# A minibinder against mevalonate kinase

The target is mevalonate kinase from Bradymonadales, an enzyme that phosphorylates mevalonate on the way to isoprenoids. The site spans a largely hydrophobic patch, a glycine-rich loop and a neighbouring helix, with charged residues around the rim.

Target sequence: MMGYVAEGRGRGKLILFGEHAVVHGYAAVACGLPLGAVACVRHGRSESFRVDHPAGSFEAEGKVLEAARGIVARFGLQLEELDGFVRLEVPVGAGMGSSAALAVALARAAQKLSGRKDAQTVEEAVSFAEGLFHGRASGIDQSAALGGGVFAFRRDAAGGPPTLESVRTPTLRLVVAQVAPSASTAEMVAGVSALAERRRSTAAVFEAIGQVAAEGREALEAGDLSAAGELMNVNQGLLAALGVSIPAIDEACHLAREAGALGVKLTGAGGGGCVVALGPDEATTRAIREGWEVRGWPVYTFTLES

Starting binder, 77 residues: MARRRVKLSKAQLLFEVEFMIENSDEHAEAVSKFAKEHGLDDIPLEELLEKNPEFRKFALEQLREYNGGKIDFEYEE

Here is the predicted structure of the unmutated complex.
């Protein structure tokens, strides 16, 4: 244990199908990315716990420091007696689950360093940190950060644990662009709720999104990426009908389809943020990335292995 | 409770604001509203924090509130 460096990893996330309708009880399909956050800790004299961000490295402060202290304490450790850092591998503030990834990474590193194998303690430490970050734990982000691959997610109507089901897929090639600053999730959800109160036909849109998510899951399980891509495009149209698309999202979707994407849609709450495209092969995936980079958007490529 | 003063580098200020926006709807809404009211909502966050002292001052106050008022954040040029 002494001198041993323990490494933990947490995953970023994307939502592939079912945004907004998931708030209304329908299933969503999401994934844990192969990247997110890496934490490394060892016993030693602590001078500081550091954050490695793409813009630079610095000492953790504020809620991140408080979370780090509380996380390691749950494994019988004291942060002041550890040398350590966390490195972020996905953009912060872009709806890709960086804070959940950070919490999972550190909890797993602490678990390894302490020698404890209790998975429930990791989940409890992550729930503590997520609560500290925003006053409640995020179900989809936490699930993605803890587990790899694609999964179906349904909220519990009574506020209990979500229902999670693994979704078997072939290899997925995903391209993500941040096409505008992220909008407040609460504002976007409130806007959709207000629309639903004014226009009863909105319920049919939620139901259609739920069916698209179910059919998209089936397409992925069948290895039918052409069908999955078509359903991503249908989902985008339905999300636009809810008023959560914007011109930058629409332009990004048009460009990806022109470049040969199988499907493309906003990912997350909409109103800004990120767009995700499904590529049929590496060459097309590169063409999508290049076309988006011409617009000056930050672009990321992920391969989810089967 | 004794308050702390923390000087934030450019990279740390960006991270702290991004992290706050990702995790707090209240503060994300406040930052968005401030930007819209001042005609800044089409400018990237990093540029605003670096080059607009009024926006930066507002963001630092939001960070103080987000952290419970216990830390006075200052920008380290």
């Amino acid at each position: 244990m002494m001198g041993y460096v323990a490494e933990g990893r947490g995953r970023g996330k994307l939502i592939l199908f079912g945004e907004h309708a998931v708030v209304h009880g329908y299933a969503a399909v999401a994934c844990g990315l192969p990247l997110g956050a890496v934490a490394c800790v060892r016993h030693g004299r602590s001078e500081s716990f550091r954050v490695d961000h793409p813009a630079g490295s610095f000492e953790a402060e504020g809620k991140v420091l408080e979370a780090a202290r509380g996380i390691v304490a749950r494994f019988g450790l004291q942060l002041e007696e550890l040398d350590g850092f966390v490195r972020l591998e996905v953009p912060v503030g872009a709806g890709m689950g960086s804070s959940a990834a950070l919490a999972v990474a550190l909890a797993r590193a602490a678990q390894k360093l302490s020698g404890r194998k209790d998975a429930q303690t990791v989940e409890e430490a992550v729930s503590f940190a997520e609560g500290l970050f925003h006053g409640r734990a995020s179900g989809i982000d936490q699930s993605a950060a803890l587990g790899g691959g694609v999964f179906a997610f349904r909220r519990d109507a009574a506020g209990g644990p979500p229902t999670l089901e693994s979704v078997r897929t072939p290899t997925l090639r995903l391209v993500v662009a941040q096409v505008a600053p992220s909008a407040s999730t609460a504002e976007m959800v409130a806007g959709v709720s207000a629309l639903a109160e004014r226009r009863r036909s909105t319920a049919a849109v939620f139901e259609a999104i739920g069916q698209v998510a179910a059919e998209g899951r089936e397409a992925l399980e069948a290895g039918d990426l052409s069908a999955a891509g078509e359903l991503m495009n249908v989902n985008q149209g339905l999300l636009a009908a809810l008023g959560v698309s914007i011109p930058a999202i629409d332009e990004a979707c048009h460009l990806a389809r022109e470049a040969g994407a199988l499907g493309v849609k906003l990912t997350g709450a909409g109103g800004g943020g990120c767009v995700v495209a499904l590529g049929p092969d590496e060459a097309t995936t590169r063409a999508i990335r290049e076309g988006w980079e011409v617009r000056g958007w930050p672009v990321y490529t992920f391969t989810l292995e089967s | 409770m004794a308050r702390r003063r923390v000087k934030l580098s450019k990279a740390q200020l960006l991270f702290e604001v991004e992290f706050m926006i990702e995790n707090s709807d209240e503060h994300a809404e406040a930052v968005s509203k401030f930007a819209k009211e001042h005609g800044l909502d089409d400018i990237p966050l990093e540029e605003l924090l670096e080059k607009n002292p009024e926006f930066r001052k507002f963001a630092l106050e939001q960070l103080r509130e987000y952290n419970g008022g216990k830390i006075d954040f200052e920008y380290e040029e």

Nothing here is measured: all structures and effects on binding are predictions. Each mutant is built from, and compared with, the best design so far, called the template. Changes are always in the binder.

## Helix 1 and the hydrophobic patch

With isoleucine in place of Phe19, predicted binding improves. The phenylalanine packs against the target's Val64, Val92, Ser99 and Phe133, and isoleucine keeps the hydrophobic partners while letting go of the serine. A compact, branched side chain probably fits this space more comfortably than a ring. Ile19 enters the template.

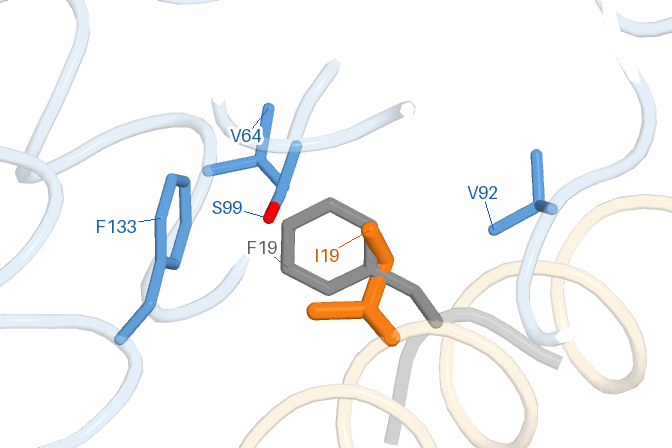
Isoleucine in place of Phe19 beside target Val64, Val92, Ser99 and Phe133, with the old side chain gray, the new one orange and target residues blue. Here and below, any dashes link polar atoms that lie close in one sampled model; the description keeps to bonds found in a majority of the models.

Following the introduction of valine in place of Leu14 and tyrosine in place of Phe15, the modelled complex is far less stable. No reliable binding position emerges. In the template, Leu14 rests on the target's His53, and Phe15 sits among its Val51, His53, Phe58, Val64, Leu88 and Val92. A hydroxyl may be unwelcome in so oily a pocket, though the shorter residue at 14 could also be responsible.

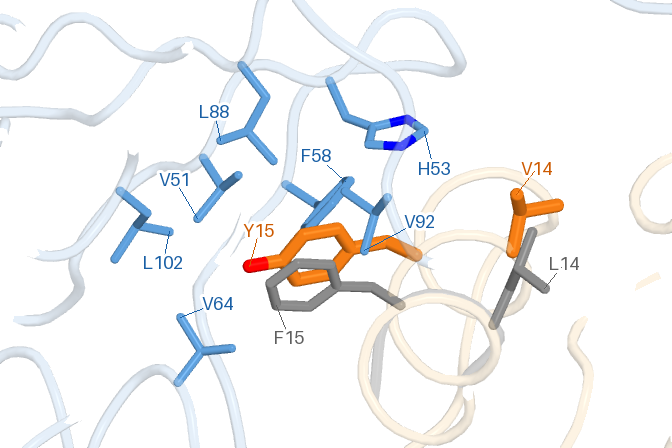
Valine in place of Leu14 and tyrosine in place of Phe15, with target Val51, His53, Phe58, Val64, Leu88 and Val92.

Threonine in place of Val6, together with methionine in place of Phe15, severely compromises predicted affinity. This mutant also lacks a dependable placement. Val6, on the binder's first strand, ordinarily leans on target Glu61. Methionine is hydrophobic but may fill the Phe15 pocket less well than a flat, rigid ring; its effect cannot be separated from the threonine's.

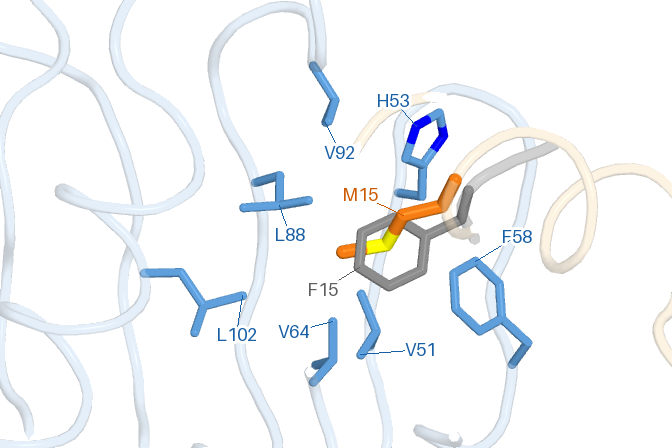
Methionine in place of Phe15, among target Val51, His53, Phe58, Val64, Leu88 and Val92.

## The glycine-rich loop and helix 2

The effect of aspartate in place of Glu22 and arginine in place of Lys36 on predicted binding is positive. Glu22 hydrogen-bonds to the backbone of target Gly93, Ser98 and Ser99, whereas the shorter aspartate engages the backbone of Gly93, Ala94 and Gly95. Such loops often cradle a negative group with their backbone NH groups, which would suit a carboxylate.

Arg36 preserves the lysine's salt bridge to target Glu187, and binder Glu18 and Glu29 gain packing against target Gly93 and Glu187, respectively. Either change could account for the improvement, and both join the template.

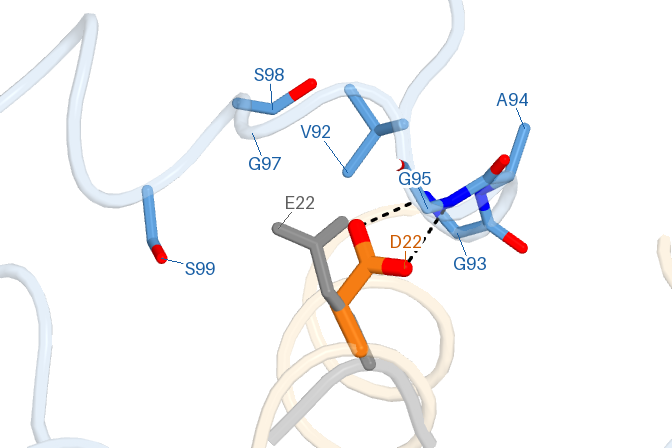
Aspartate in place of Glu22, beside target Gly93, Ala94, Gly95, Ser98 and Ser99.

The predicted affinity conferred by alanine in place of Asp22 and tyrosine in place of Glu29 falls far below that of the template. The binder's position on the target becomes uncertain. Alanine cannot make the aspartate's hydrogen bonds to the loop, a plausible cause. Tyrosine removes a negative charge from beside target Glu187 but adds a bulky ring, with unknown consequences.

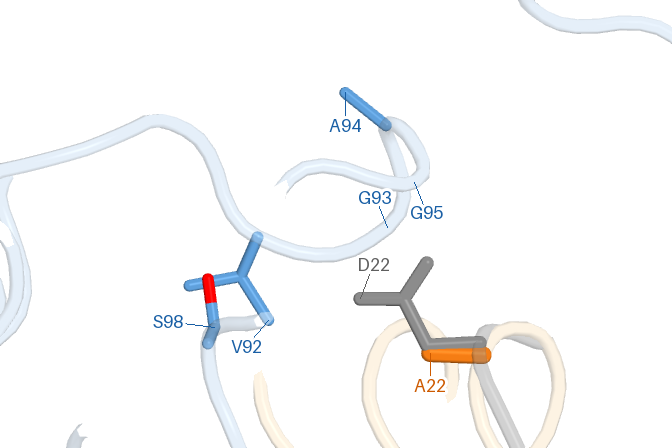
Alanine in place of Asp22, overlaid on the template's pose near target Gly93, Ala94 and Gly95.

## Along the face of helix 1

With glutamine in place of Leu14 and aspartate in place of Ala28, predicted binding suffers badly. No convincing complex forms in the model. Glutamine puts a polar amide where leucine covers target His53. Ala28 only grazes target Ser184, but an aspartate there adds negative charge in the region of target Glu187, so both changes are suspects.

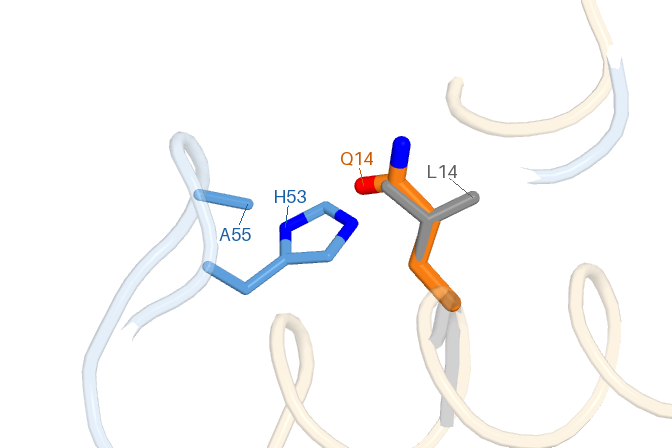
Glutamine in place of Leu14, overlaid on the template's pose near target His53 and Ala55.

Following a switch to asparagine in place of Phe15 and glutamine in place of Asn23, the complex is predicted to be much less stable. Its arrangement is left unresolved. A small polar residue seems a poor filler for the hydrophobic pocket. The longer glutamine may also disturb the fit of Asn23, which hydrogen-bonds to target Ser99 and lies against Phe133 and His134.

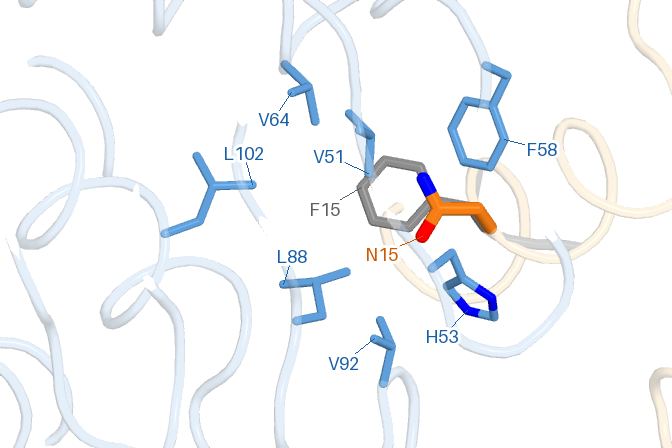
Asparagine in place of Phe15, overlaid on the template's pose among target Val51, His53, Phe58, Val64, Leu88 and Val92.

Asparagine in place of Asp22, combined with methionine in place of Arg36, sharply lowers expected affinity. The mutant finds no well-defined seat on the target. Each change roughly preserves size while removing a charge: one from the glycine-rich loop, the other from the salt bridge to target Glu187. Charge probably matters at one or both sites.

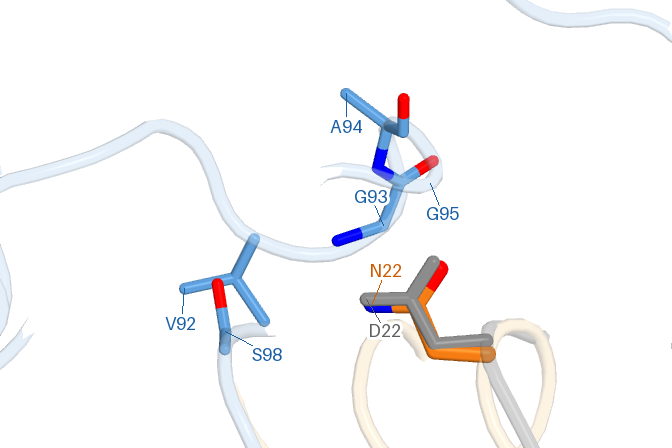
Asparagine in place of Asp22, overlaid on the template's pose near target Gly93, Ala94 and Gly95.

The effect of tyrosine in place of Leu14 and alanine in place of Glu18 on modelled binding is negative. Tyrosine still packs on target His53. Alanine retains the glutamate's contact with target Val92 but gives up both the hydrogen bond to His53 and the packing on Gly93. Those losses offer the more visible explanation, although the tyrosine may contribute.

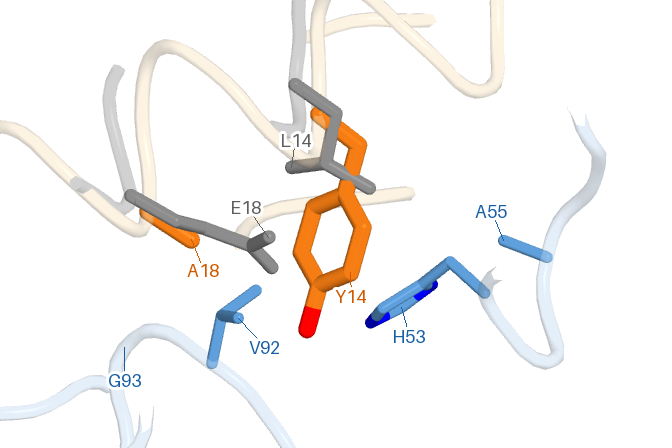
Tyrosine in place of Leu14 and alanine in place of Glu18, with target His53, Ala55, Val92 and Gly93.

The computed affinity with serine in place of Leu14 trails the template's by a wide margin. No trustworthy binding position remains, and here a single change is responsible. Serine is probably too small and polar to cover target His53 as leucine does, and it may also weaken the binder's helix.

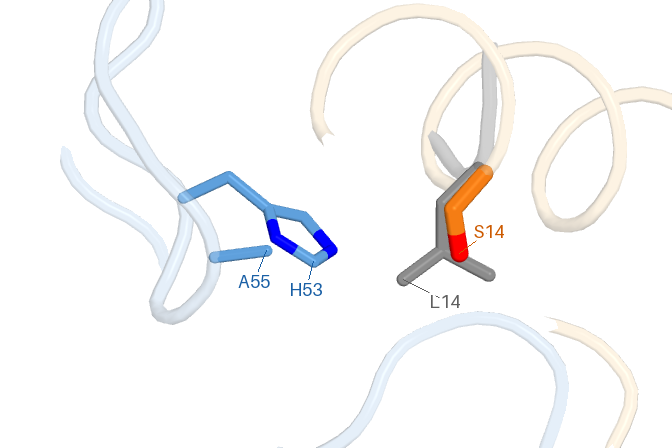
Serine in place of Leu14, overlaid on the template's pose near target His53 and Ala55.

With asparagine in place of Ile19, predicted binding deteriorates greatly. The model cannot place this mutant with any assurance. Asparagine is close to isoleucine in size, but its amide would face target Val64, Val92 and Phe133, whose side chains offer no hydrogen-bond partners. Since phenylalanine and isoleucine both dock here, the position appears to need hydrophobic character.

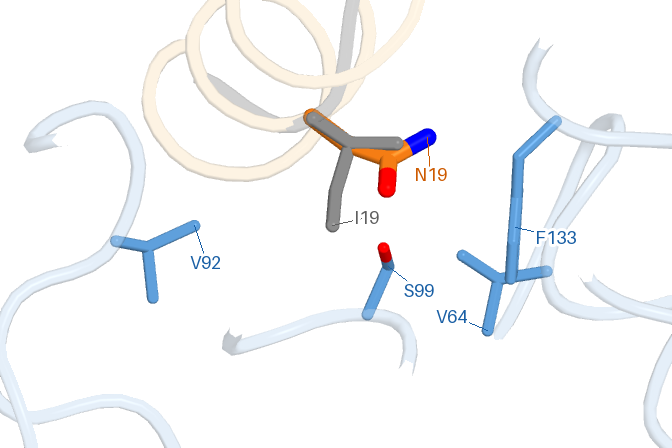
Asparagine in place of Ile19, overlaid on the template's pose near target Val64, Val92, Ser99 and Phe133.

## Helix 2 and the surrounding contacts

Following the introduction of serine in place of Ala28 and methionine in place of Glu29, the modelled complex is more stable. Serine turns a glancing contact with target Ser184 into a hydrogen bond. Methionine removes the like-charge pairing with target Glu187 and packs against both that residue and Ala186. Added bonding and relief of repulsion are both plausible contributors, and the pair is carried into the template.

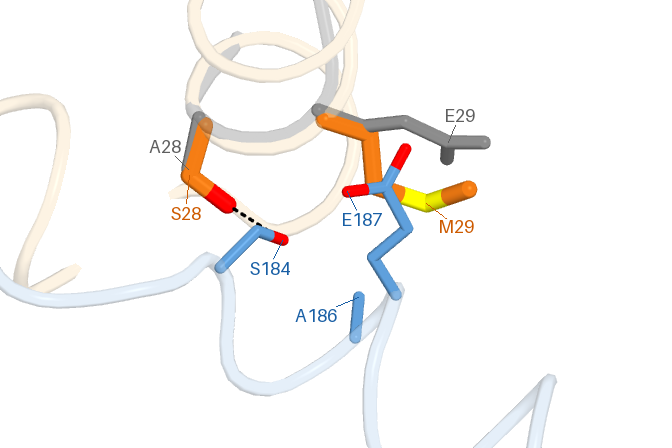
Serine in place of Ala28 and methionine in place of Glu29, with target Ser184, Ala186 and Glu187.

Tyrosine in place of Asn23, along with phenylalanine in place of Asp42, heavily compromises predicted affinity. Tyr23 still lies against target Phe133 and His134, but bonds to the backbone of Ser99 rather than its side chain. Nearby, binder Asp22 loses its hydrogen bond to target Gly93, Glu18 loses its packing there, and Ile19 trades target Val92 for Val64. The larger ring may be nudging helix 1 off the loop. Position 42 merely brushes target Pro181 in either form.

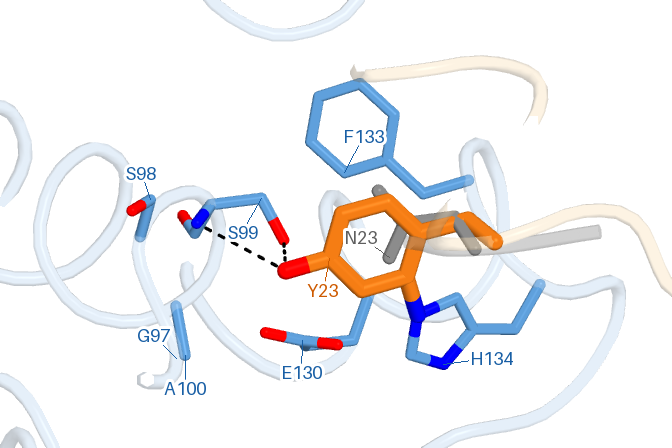
Tyrosine in place of Asn23, with target Ser99, Phe133 and His134.

The effect of asparagine in place of Gln12 on predicted binding is about neutral. Both amides pack on target Phe58 and hydrogen-bond to the backbone of Glu59, which suggests that either length serves. Binder Ile19 picks up a contact with target Val64 without evident benefit, and the template keeps Gln12.

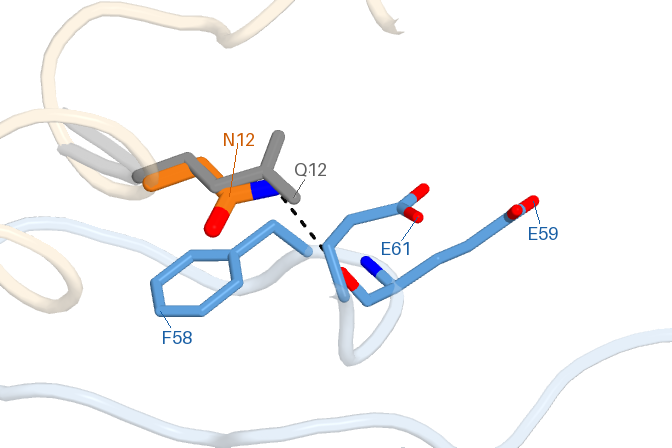
Asparagine in place of Gln12, beside target Phe58, Glu59 and Glu61.

The expected affinity with glutamine in place of Glu18 and tyrosine in place of Lys33 lags far behind the template's. Gln18 hydrogen-bonds to the backbone of target Val92 instead of to His53, and Tyr33 lacks even the lysine's faint contact with target Glu187. The binder shifts, parting Ala11 from target Gly56, Leu14 from His53 and Asp22 from Gly95. The bond from Glu18 to His53 may help hold helix 1 in register, though the tyrosine's share is unknown.

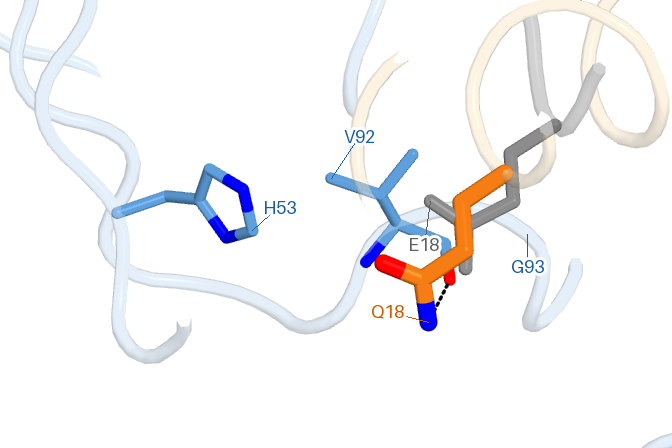
Glutamine in place of Glu18, with target His53, Val92 and Gly93.

With aspartate in place of Glu18 and phenylalanine in place of Tyr66, predicted binding suffers greatly. Asp18 still packs on target Val92 and Gly93 but no longer bonds to His53, so charge alone seems insufficient. Phe66 keeps the contacts with target Lys63 and packs on Phe133, yet lacks the hydroxyl that bonds to that residue's backbone.

Binder Leu14 also leaves His53, and Asp22 loosens its hold on the loop. A salt bridge from binder Asp25 to target Arg136 and packing of Ile19 on target Val64 do not compensate. Either change could be the cause.

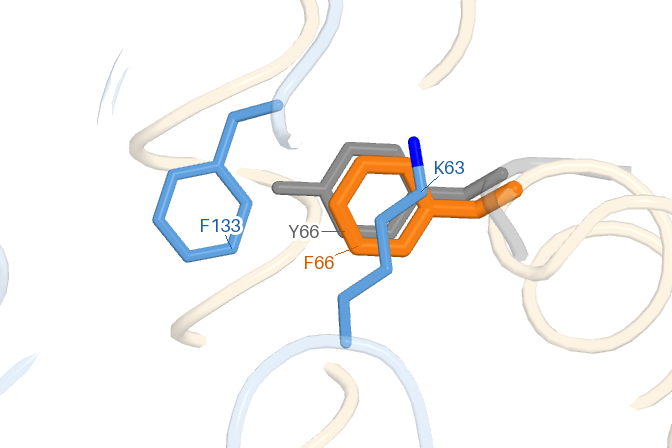
Phenylalanine in place of Tyr66, beside target Lys63 and Phe133.

Following a switch to valine in place of Glu16 and proline in place of Lys33, the computed complex is far less stable. No credible docking is obtained. The original residues hardly reach target Glu61 and Glu187, respectively, so contacts do not explain the result. Proline disrupts helices and valine suits them poorly, which suggests damage to the binder's fold.

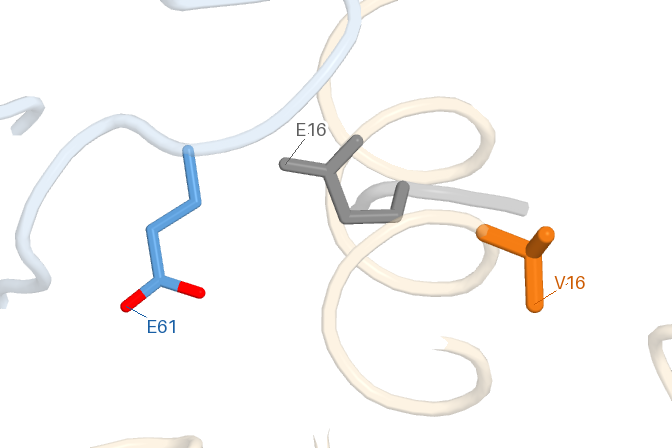
Valine in place of Glu16, overlaid on the template's pose near target Glu61.

## The whole interface

The best design carries Ile19, Asp22, Ser28, Met29 and Arg36. It is predicted to bind far better than the starting binder, with a confidently modelled interface.

Final sequence: MARRRVKLSKAQLLFEVEIMIDNSDEHSMAVSKFAREHGLDDIPLEELLEKNPEFRKFALEQLREYNGGKIDFEYEE

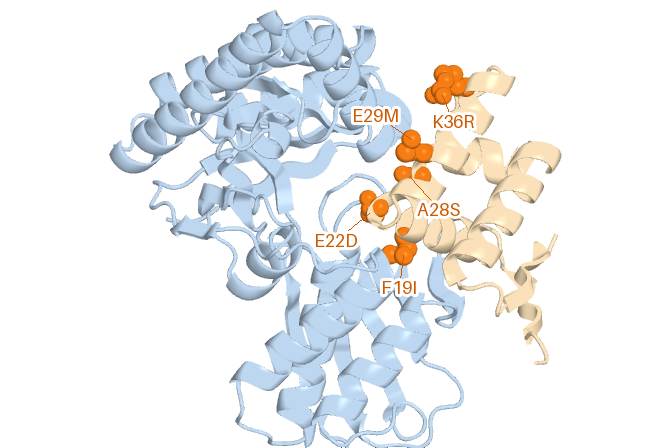
The final complex, with the target pale blue, the binder pale orange and side chains that differ from the start as orange spheres.

The predictions favor a hydrophobic face on binder helix 1: leucine at 14 against target His53, phenylalanine at 15 in the pocket beside target Phe58, and a compact nonpolar residue at 19 against target Val92 and Phe133. Around it, they favor a glutamate at 18 that reaches target His53, an aspartate at 22 in the glycine-rich loop, and a small amide at 23 by target Ser99. Either amide serves at 12.

On helix 2, the preferred combination is a small hydroxyl at 28 for target Ser184, with an uncharged, flexible residue at 29 and a positive charge at 36 for target Glu187. Binder Tyr66 is worth keeping for its bond to the backbone of target Phe133.

The clearest things to avoid in these models are small polar residues at 14 and 19. Evidence from paired changes also argues, less firmly, against replacing Phe15 or Glu18, neutralizing position 22, enlarging position 23 or putting proline in helix 2.